Minibinder design against a Sphingomonas TPM domain-containing protein

An arginine projects from a strand at the centre of the binding site on this target, a TPM domain-containing protein from Sphingomonas. Around it lie helices carrying both charged and hydrophobic side chains. The binder is a 71-residue minibinder. Every structure and binding outcome here comes from computational prediction, and none is measured.

Target sequence: MPNARPAPAGYDFPALTGRVVDSANLLSVSERRRLSNQLVDAEKKSKHQFVVVTVKSLGGHVIADYGVNLGRTWGIGRKCFNDGVLLIVAPNERKVRIEVGTGLEKALRDEEAGAIIRDDILPRFKEGKFADGIFAGSEAIIREITE

Starting binder sequence: DSSGSTVRVRIYKNSNDWDDDNMVILEDSSGDFYEATIVYDEEDIPVAIEFDEDAPDEVLEAAEAWVEENQ

This is the structural model for those sequences.
Amino acid sequence: MPNARPAPAGYDFPALTGRVVDSANLLSVSERRRLSNQLVDAEKKSKHQFVVVTVKSLGGHVIADYGVNLGRTWGIGRKCFNDGVLLIVAPNERKVRIEVGTGLEKALRDEEAGAIIRDDILPRFKEGKFADGIFAGSEAIIREITE
Amino acid sequence: DSSGSTVRVRIYKNSNDWDDDNMVILEDSSGDFYEATIVYDEEDIPVAIEFDEDAPDEVLEAAEAWVEENQ
């Protein structure tokens, strides 16, 4: 990403290798490819960058702090618009976050992000169906940001 | 009063814990984040916000104000 910055001290972020960064290995190779294609298509339709990231550890950080700093470090969203979105999954801490850029908050409001997590993501994660939850959540996010 | 302190604290529902469907995140005026849980009664009315760890007074006051506003 052209807006990327060095990570702040005390953070160890995965490299931004694409639209799917599956460091926790929750997805198969074919699932990562299919999801990446969906995120590419969504960006073409909506103009909003959407990245899905899974991590082995939040490093003791609150997930909100991790997400804000990750988004800044990676430079997610169009310059001057801050209109990107991250789906962040930390299975070892059992936490998930939808990091919404300030330029996207009207299209994906906090209540809607919360509902996607509660209704689409967590029921599947609680059953150990991580790929299902990630795809269901991603599909719901795409619907909200494409309108 | 400083009603500004409650306005300067943000409350977010865009994060969750597998074991806590009612998790919220509060952001204080300095940009620090605190994890907490909304406690609901049987009619799904919020009655409290309970923090995992100690939080500054401005965050505690904002949490109380939010609960009062959402009853």
């Amino acid at each position: 990403m052209p807006n990327a910055r060095p990570a702040p001290a005390g953070y160890d972020f995965p490299a931004l290798t694409g639209r799917v960064v599956d460091s926790a290995n929750l997805l198969s190779v074919s699932e990562r490819r299919r999801l990446s294609n969906q995120l590419v298509d969504a960006e073409k339709k909506s103009k909003h960058q959407f990245v899905v990231v899974t991590v082995k550890s939040l490093g003791g950080h609150v997930i909100a702090d991790y997400g804000v700093n990750l988004g800044r470090t990676w430079g997610i969203g169009r310059k001057c618009f801050n209109d990107g979105v991250l789906l962040i999954v930390a299975p070892n801490e059992r936490k998930v976050r939808i990091e919404v850029g300030t330029g996207l908050e009207k299209a994906l409001r906090d209540e809607e992000a919360g509902a996607i997590i509660r209704d689409d993501i967590l029921p599947r994660f609680k059953e150990g169906k991580f790929a299902d939850g990630i795809f269901a959540g991603s599909e719901a996010i795409i619907r909200e940001i494409t309108e | 009063d400083s009603s500004g302190s409650t306005v300067r604290v943000r409350i977010y529902k865009n994060s969750n814990d597998w074991d806590d469907d009612n998790m919220v995140i509060l952001e204080d005026s300095s940009g620090d984040f605190y994890e907490a849980t909304i406690v609901y009664d049987e009619e799904d009315i919020p009655v409290a916000i309970e923090f995992d760890e100690d939080a500054p007074d401005e965050v505690l006051e904002a949490a109380e104000a939010w609960v009062e506003e959402n009853q």

In the starting model, the binder's second strand and adjoining loops run along the target's Arg94 to Ile98, while its fourth strand lies against the target's Val62 to Val68. Each trial modifies the parent sequence, meaning the best design up to that point, and is compared with it.

Trial 1. The binder's Glu35, on the fourth strand, forms a salt bridge with the target's Lys95 and rests against Val62. Changing Glu35 to Ile is predicted to render the binder much less potent. The variant cannot be placed on the target with confidence. Isoleucine offers hydrophobic contact but no charge, so the lost salt bridge is a likely cause. The change is dropped.

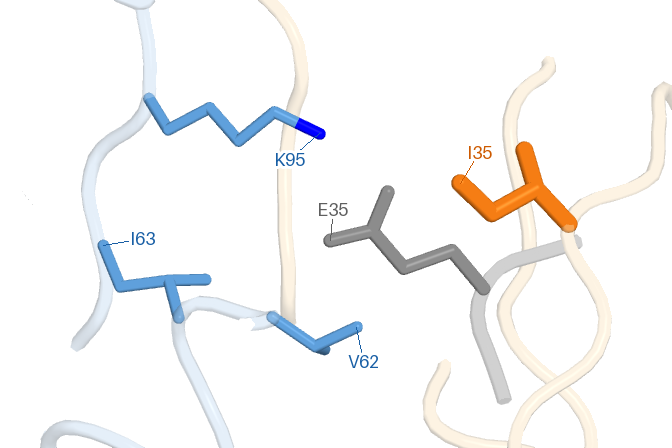
Glu35 to Ile near the target's Val62, Ile63 and Lys95, with the old side chain gray, the new one orange and target residues blue. Dashes in these pictures mark polar contacts in a single prediction; the description keeps to bonds found in a majority of the models.

Trial 2. The binder's Phe33, on the same strand, covers Ala64, Asp65 and Val68 of a target helix. If the binder undergoes the change Phe33 to Ile, the complex is expected to form far less readily. No reliable binding arrangement emerges. Hydrophobicity alone seems insufficient, perhaps because a short, branched side chain cannot span the surface that the ring covers. Phe33 stays.

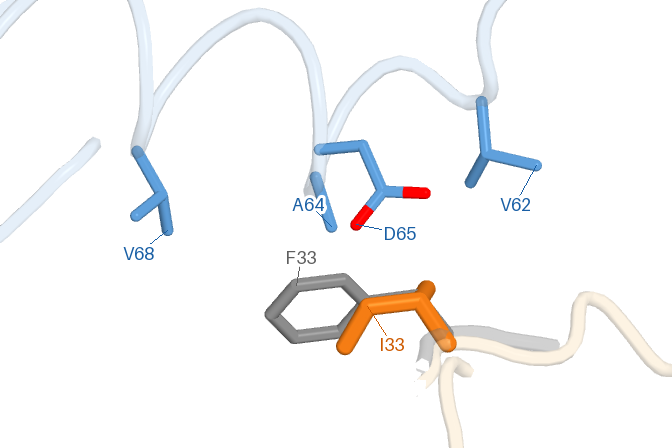
Phe33 to Ile beside the target's Val62, Ala64, Asp65 and Val68.

Trial 3. The binder's Tyr12, on the first strand, leans on the target's Asp110. The Tyr12 to Phe variant, set against the parent sequence, is predicted to be a roughly equivalent binder. Phenylalanine makes the same contact, which suggests that the tyrosine hydroxyl adds little. The parent sequence stands.

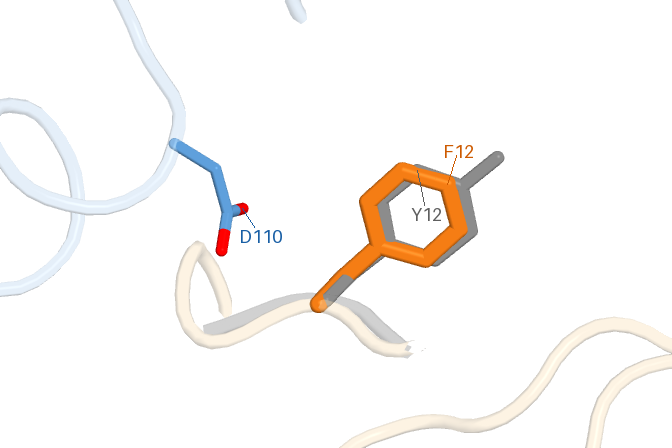
Tyr12 to Phe next to the target's Asp110.

Trial 4. The binder's Tyr12 to Asn, again at the ring that meets the target's Asp110: predicted binding deteriorates versus the parent sequence. Asparagine only grazes Asp110, although the binder's Phe33 picks up a contact with Val62. A flat ring may be useful at position 12, either against the target or in supporting the binder's own strand. The change is not kept.

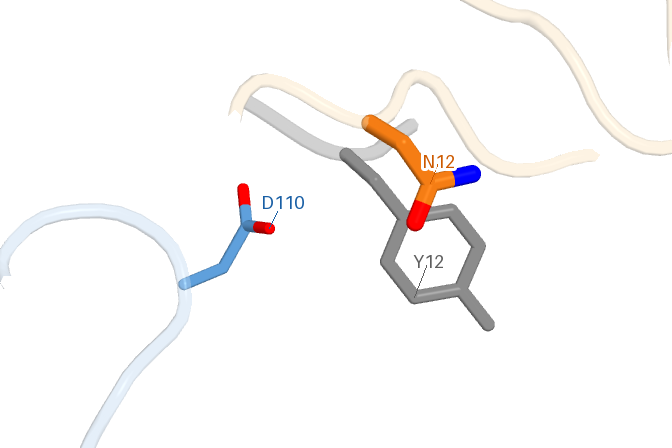
Tyr12 to Asn with the target's Asp110.

Trial 5. Three binder changes come together: Asn14 to Leu, Asp19 to Trp and Glu35 to Asp. Asn14, in a loop, hydrogen-bonds to the target's Arg97, Ile98 and Asp110. Asp19, in the next loop, forms a salt bridge with Arg94, while Glu35 pairs with Lys95 and touches Val62. The set renders the binder far less potent in the prediction, and its position on the target becomes uncertain. Two polar side chains turn hydrophobic and an acid loses reach, so any of the three could be responsible. All are dropped.

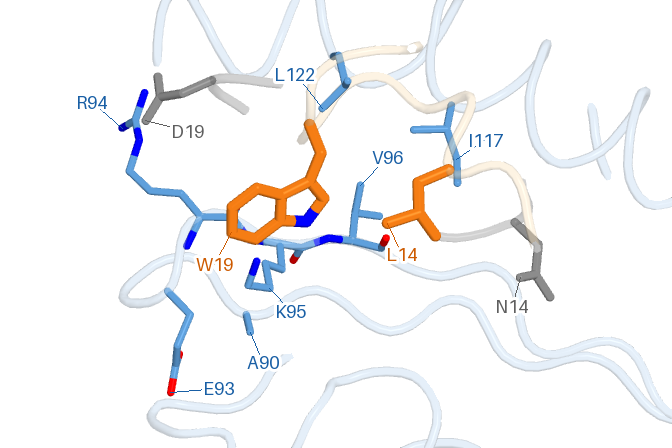
Asn14 to Leu and Asp19 to Trp, laid onto the earlier design's pose, with target residues including Arg94, Lys95, Val96 and Ile117.

Trial 6. The binder takes Tyr12 to His, Lys13 to Phe and Asn16 to Val. Tyr12 rests on the target's Asp110, to which the loop residue Lys13 makes a backbone hydrogen bond. Asn16, on the second strand, pairs its backbone with Val96 and lies against Ile117 and Leu122. With these changes, the complex is expected to form more readily.

His12 hardly reaches Asp110, but Phe13 keeps the backbone bond and settles against Asp110 and Glu111. Val16 retains the earlier contacts and adds Arg118, while the binder's Met23 now meets Lys95. Valine favors strands and suits hydrophobic neighbors, which may help, although no single change can be credited. All three enter the parent sequence.

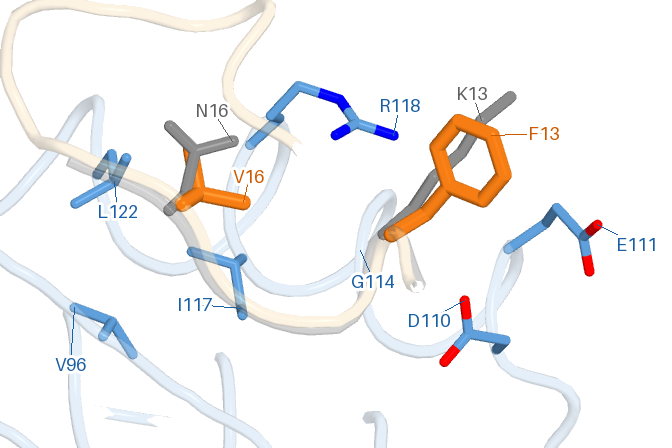
Asn16 to Val and Lys13 to Phe among target residues including Val96, Asp110, Glu111, Ile117, Arg118 and Leu122.

Trial 7. The binder's Ile25, on the third strand, touches the target's Ala64. The Ile25 to Val variant is modelled as binding about as well as the parent sequence. Valine, one carbon smaller, makes only faint contact with Ala64, so the extra carbon appears to contribute little. Ile25 is retained.

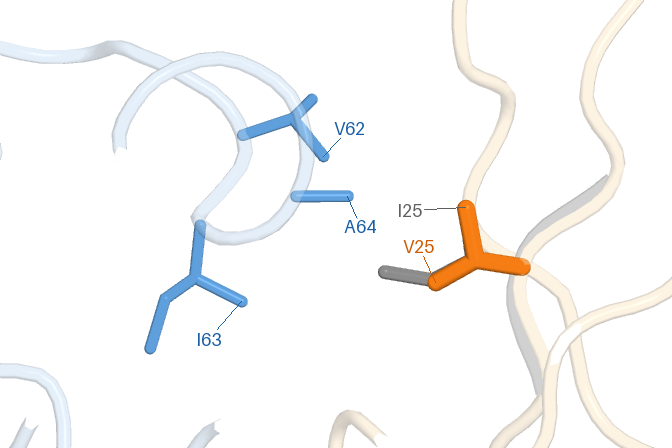
Ile25 to Val near the target's Val62, Ile63 and Ala64.

Trial 8. The binder changes are Ser15 to Pro, Asp21 to Glu and Phe33 to Gly. Ser15, on the second strand, hydrogen-bonds to the target's Arg97. The loop residue Asp21 touches Arg118 and forms a salt bridge with Lys126, and Phe33 covers Ala64, Asp65 and Val68. Predicted binding deteriorates sharply, and the model offers no dependable complex. Proline removes a hydroxyl and may distort the strand, while glycine removes the ring entirely. Their effects cannot be separated, and the set is discarded.

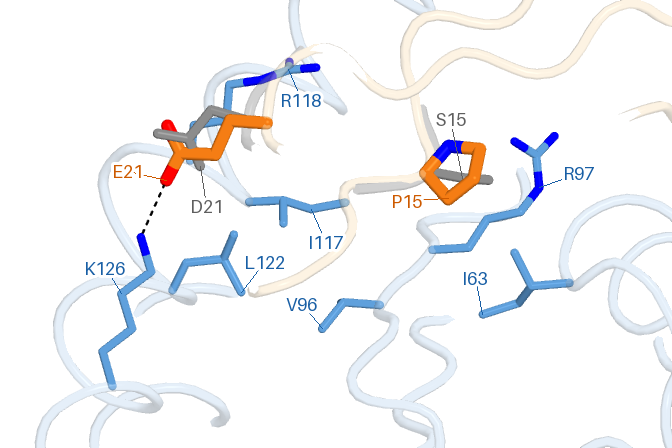
Ser15 to Pro and Asp21 to Glu with target residues including Arg97, Arg118 and Lys126.

Trial 9. The binder's Ile11, on the first strand, only brushes the target's Asp110. Changing Ile11 to Val renders the binder neither more nor less potent, as far as the prediction can tell. Valine is just as remote, consistent with a position at the margin of the interface. The parent sequence is unchanged.

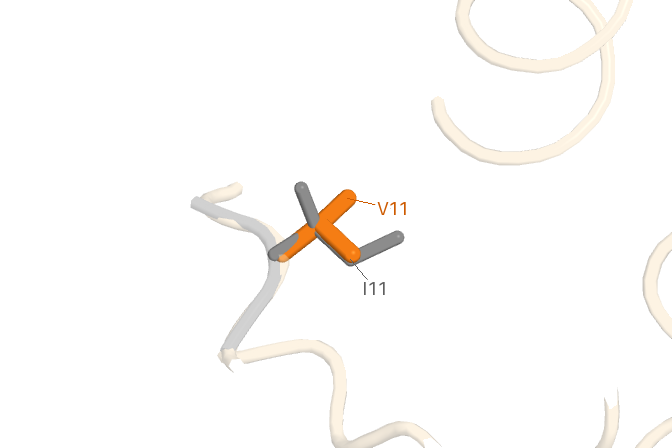
Ile11 to Val, with no target residue close enough to be drawn.

Trial 10. This variant combines the binder changes Phe13 to Leu, Asp21 to Glu and Ile25 to Val. Phe13 contacts the target's Asp110 and Glu111, Asp21 contacts Arg118 and Lys126, and Ile25 touches Ala64. If the binder undergoes all three, the complex is expected to form about as readily. Leu13 preserves the contacts of the ring, Glu21 keeps the salt bridge and also reaches Leu122, and Val25 touches Val62 as well as Ala64. Each replacement seems able to do its predecessor's job, but none is adopted.

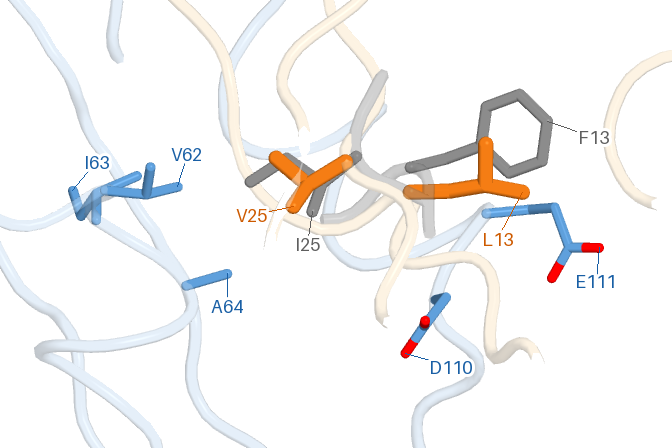
Phe13 to Leu and Ile25 to Val with the target's Val62, Ile63, Ala64, Asp110 and Glu111.

Trial 11. The binder's Asn14 hydrogen-bonds to the target's Arg97 and, through both side chain and backbone, to the backbone of Ile98. It also touches Asp110. The Asn14 to Lys variant is predicted to be a much weaker binder than the parent sequence. Lysine keeps the backbone pairing and lies against Arg97, Ile98, Asp110 and Ala113, but loses the side-chain hydrogen bonds. That loss, together with a positive charge close to Arg97, probably outweighs the added packing. Asn14 stays.

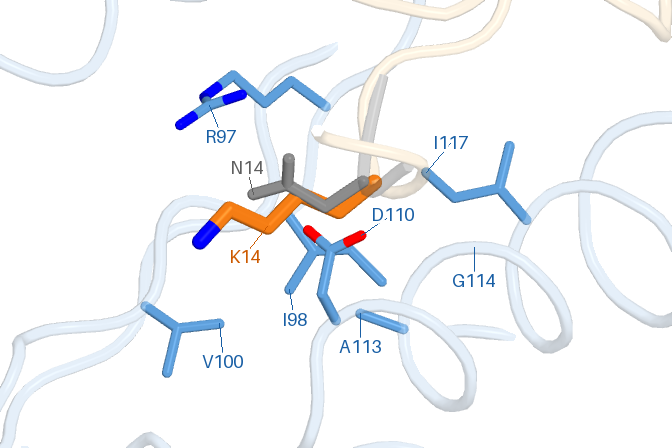
Asn14 to Lys among target residues including Arg97, Ile98, Asp110 and Ala113.

Trial 12. The binder takes Phe13 to Asn, Ser15 to Thr and Phe33 to Met. Phe13 lies on the target's Asp110 and Glu111, Ser15 bonds to Arg97, and Phe33 spans Ala64, Asp65 and Val68. Computed binding falls far below that of the parent sequence. Thr15 keeps the bond to Arg97, but Asn13 loses the backbone bond to Asp110 and merely skims the helix, and Met33 no longer reaches Val68. The lost contacts make positions 13 and 33 the likelier causes, though neither is isolated. The set is dropped.

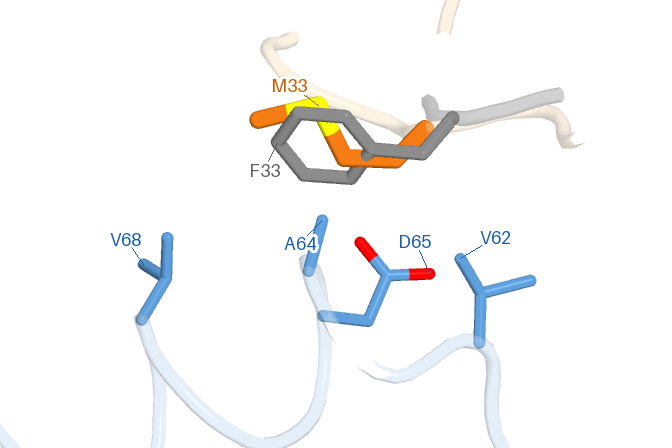
Phe33 to Met beside the target's Val62, Ala64, Asp65 and Val68.

Trial 13. The binder's Phe13 sits against the target's Asp110 and Glu111, with a backbone hydrogen bond to the former. Changing Phe13 to His is predicted to render the binder more potent. Histidine keeps the backbone bond and the Glu111 contact, and adds a side-chain hydrogen bond to Asp110. The binder's Asn14 also regains a backbone bond to Asp110 that it had in the starting design. A ring that can donate a hydrogen bond plausibly suits this acidic patch. His13 joins the parent sequence.

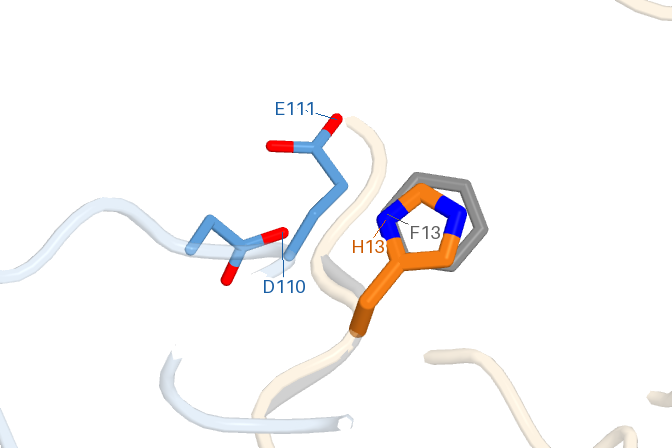
Phe13 to His with the target's Asp110 and Glu111.

Trial 14. The binder's Asn14 now hydrogen-bonds to the target's Arg97, Ile98 and Asp110. If the binder undergoes the change Asn14 to Trp, the complex is expected to form much less readily. The prediction settles on no trustworthy arrangement. Like lysine, tryptophan is larger than asparagine and cannot reproduce the amide's hydrogen bonds, which points to a need for a compact polar group. The change is not kept.

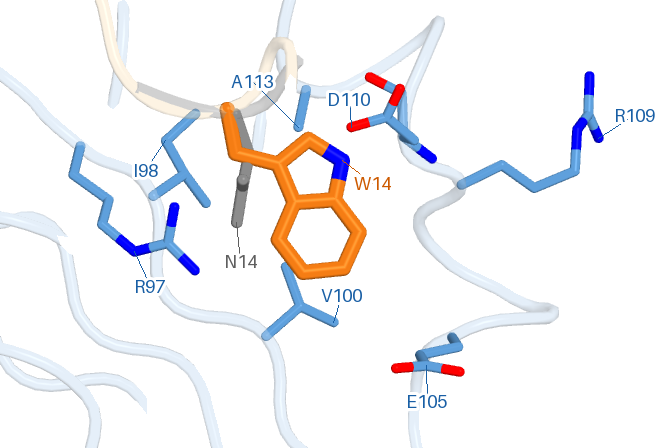
Asn14 to Trp among target residues including Arg97, Ile98, Asp110 and Ala113.

Trial 15. The binder's Asp17, on the second strand, rests on the target's Lys95 and forms a salt bridge with it. The Asp17 to Ser variant, set against the parent sequence, is predicted to be a stronger binder. Serine gives up the salt bridge and hydrogen-bonds to the backbone of Arg94. This bond may secure the end of the paired strands, while Lys95 still has the binder's Glu35 as a partner. Ser17 is carried forward.

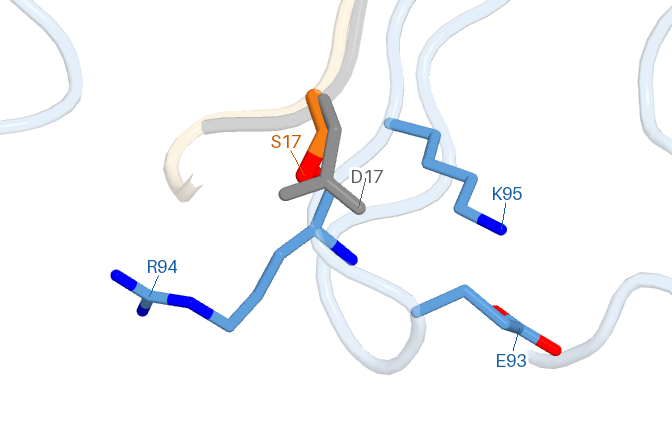
Asp17 to Ser near the target's Glu93, Arg94 and Lys95.

Trial 16. The binder's Ser17 to Leu, replacing the hydroxyl that bonds to the backbone of the target's Arg94: predicted binding deteriorates greatly. Leucine lies against Arg94 and Lys95 without that hydrogen bond, and the binder's His13 loses contact with Glu111. Aspartate and serine both fare better, so this charged surface seems to prefer a small polar partner. Ser17 stays.

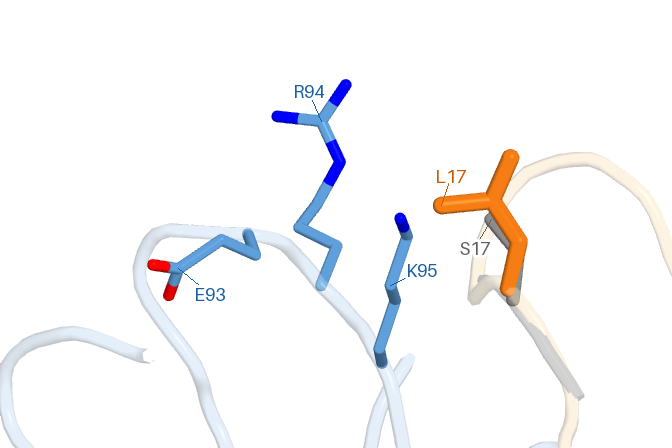
Ser17 to Leu near the target's Glu93, Arg94 and Lys95.

The best design overall comes from trial 15. It differs from the start by Tyr12 to His, Lys13 to His, Asn16 to Val and Asp17 to Ser. It is predicted to bind far better than the starting design, and its interface is modelled with confidence.

Final binder sequence: DSSGSTVRVRIHHNSVSWDDDNMVILEDSSGDFYEATIVYDEEDIPVAIEFDEDAPDEVLEAAEAWVEENQ

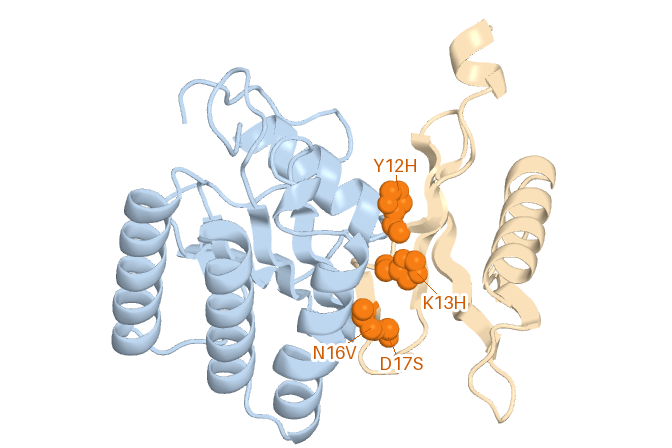
The whole final complex, with the target pale blue, the binder pale orange and side chains that differ from the start shown as orange spheres.

Against this target, the predictions favor a binder whose backbone pairs with the target's Arg94, Val96 and Ile98. Along that stretch, they favor asparagine at binder position 14 for Arg97 and Ile98, serine at 17 for the Arg94 backbone, and histidine at 13 beside Asp110 and Glu111. They also favor phenylalanine at 33 over the helix bearing Ala64 and Val68, and glutamate at 35 for Lys95.

Other contacts of the best design are never tested alone. The binder's Ser15 bonds to Arg97, Val16 lies against Ile117 and Leu122, and Trp18 meets a patch including Pro91, Leu122 and Phe125. Its Asp19 and Asp21 pair with Arg94 and Lys126. Binder positions 11 and 25 tolerate valine, and position 12 appears to prefer a ring.

The predictions weigh against bulky or positive side chains at binder position 14, a large hydrophobic one at 17, and removal of the ring at 33 or the acid at 35.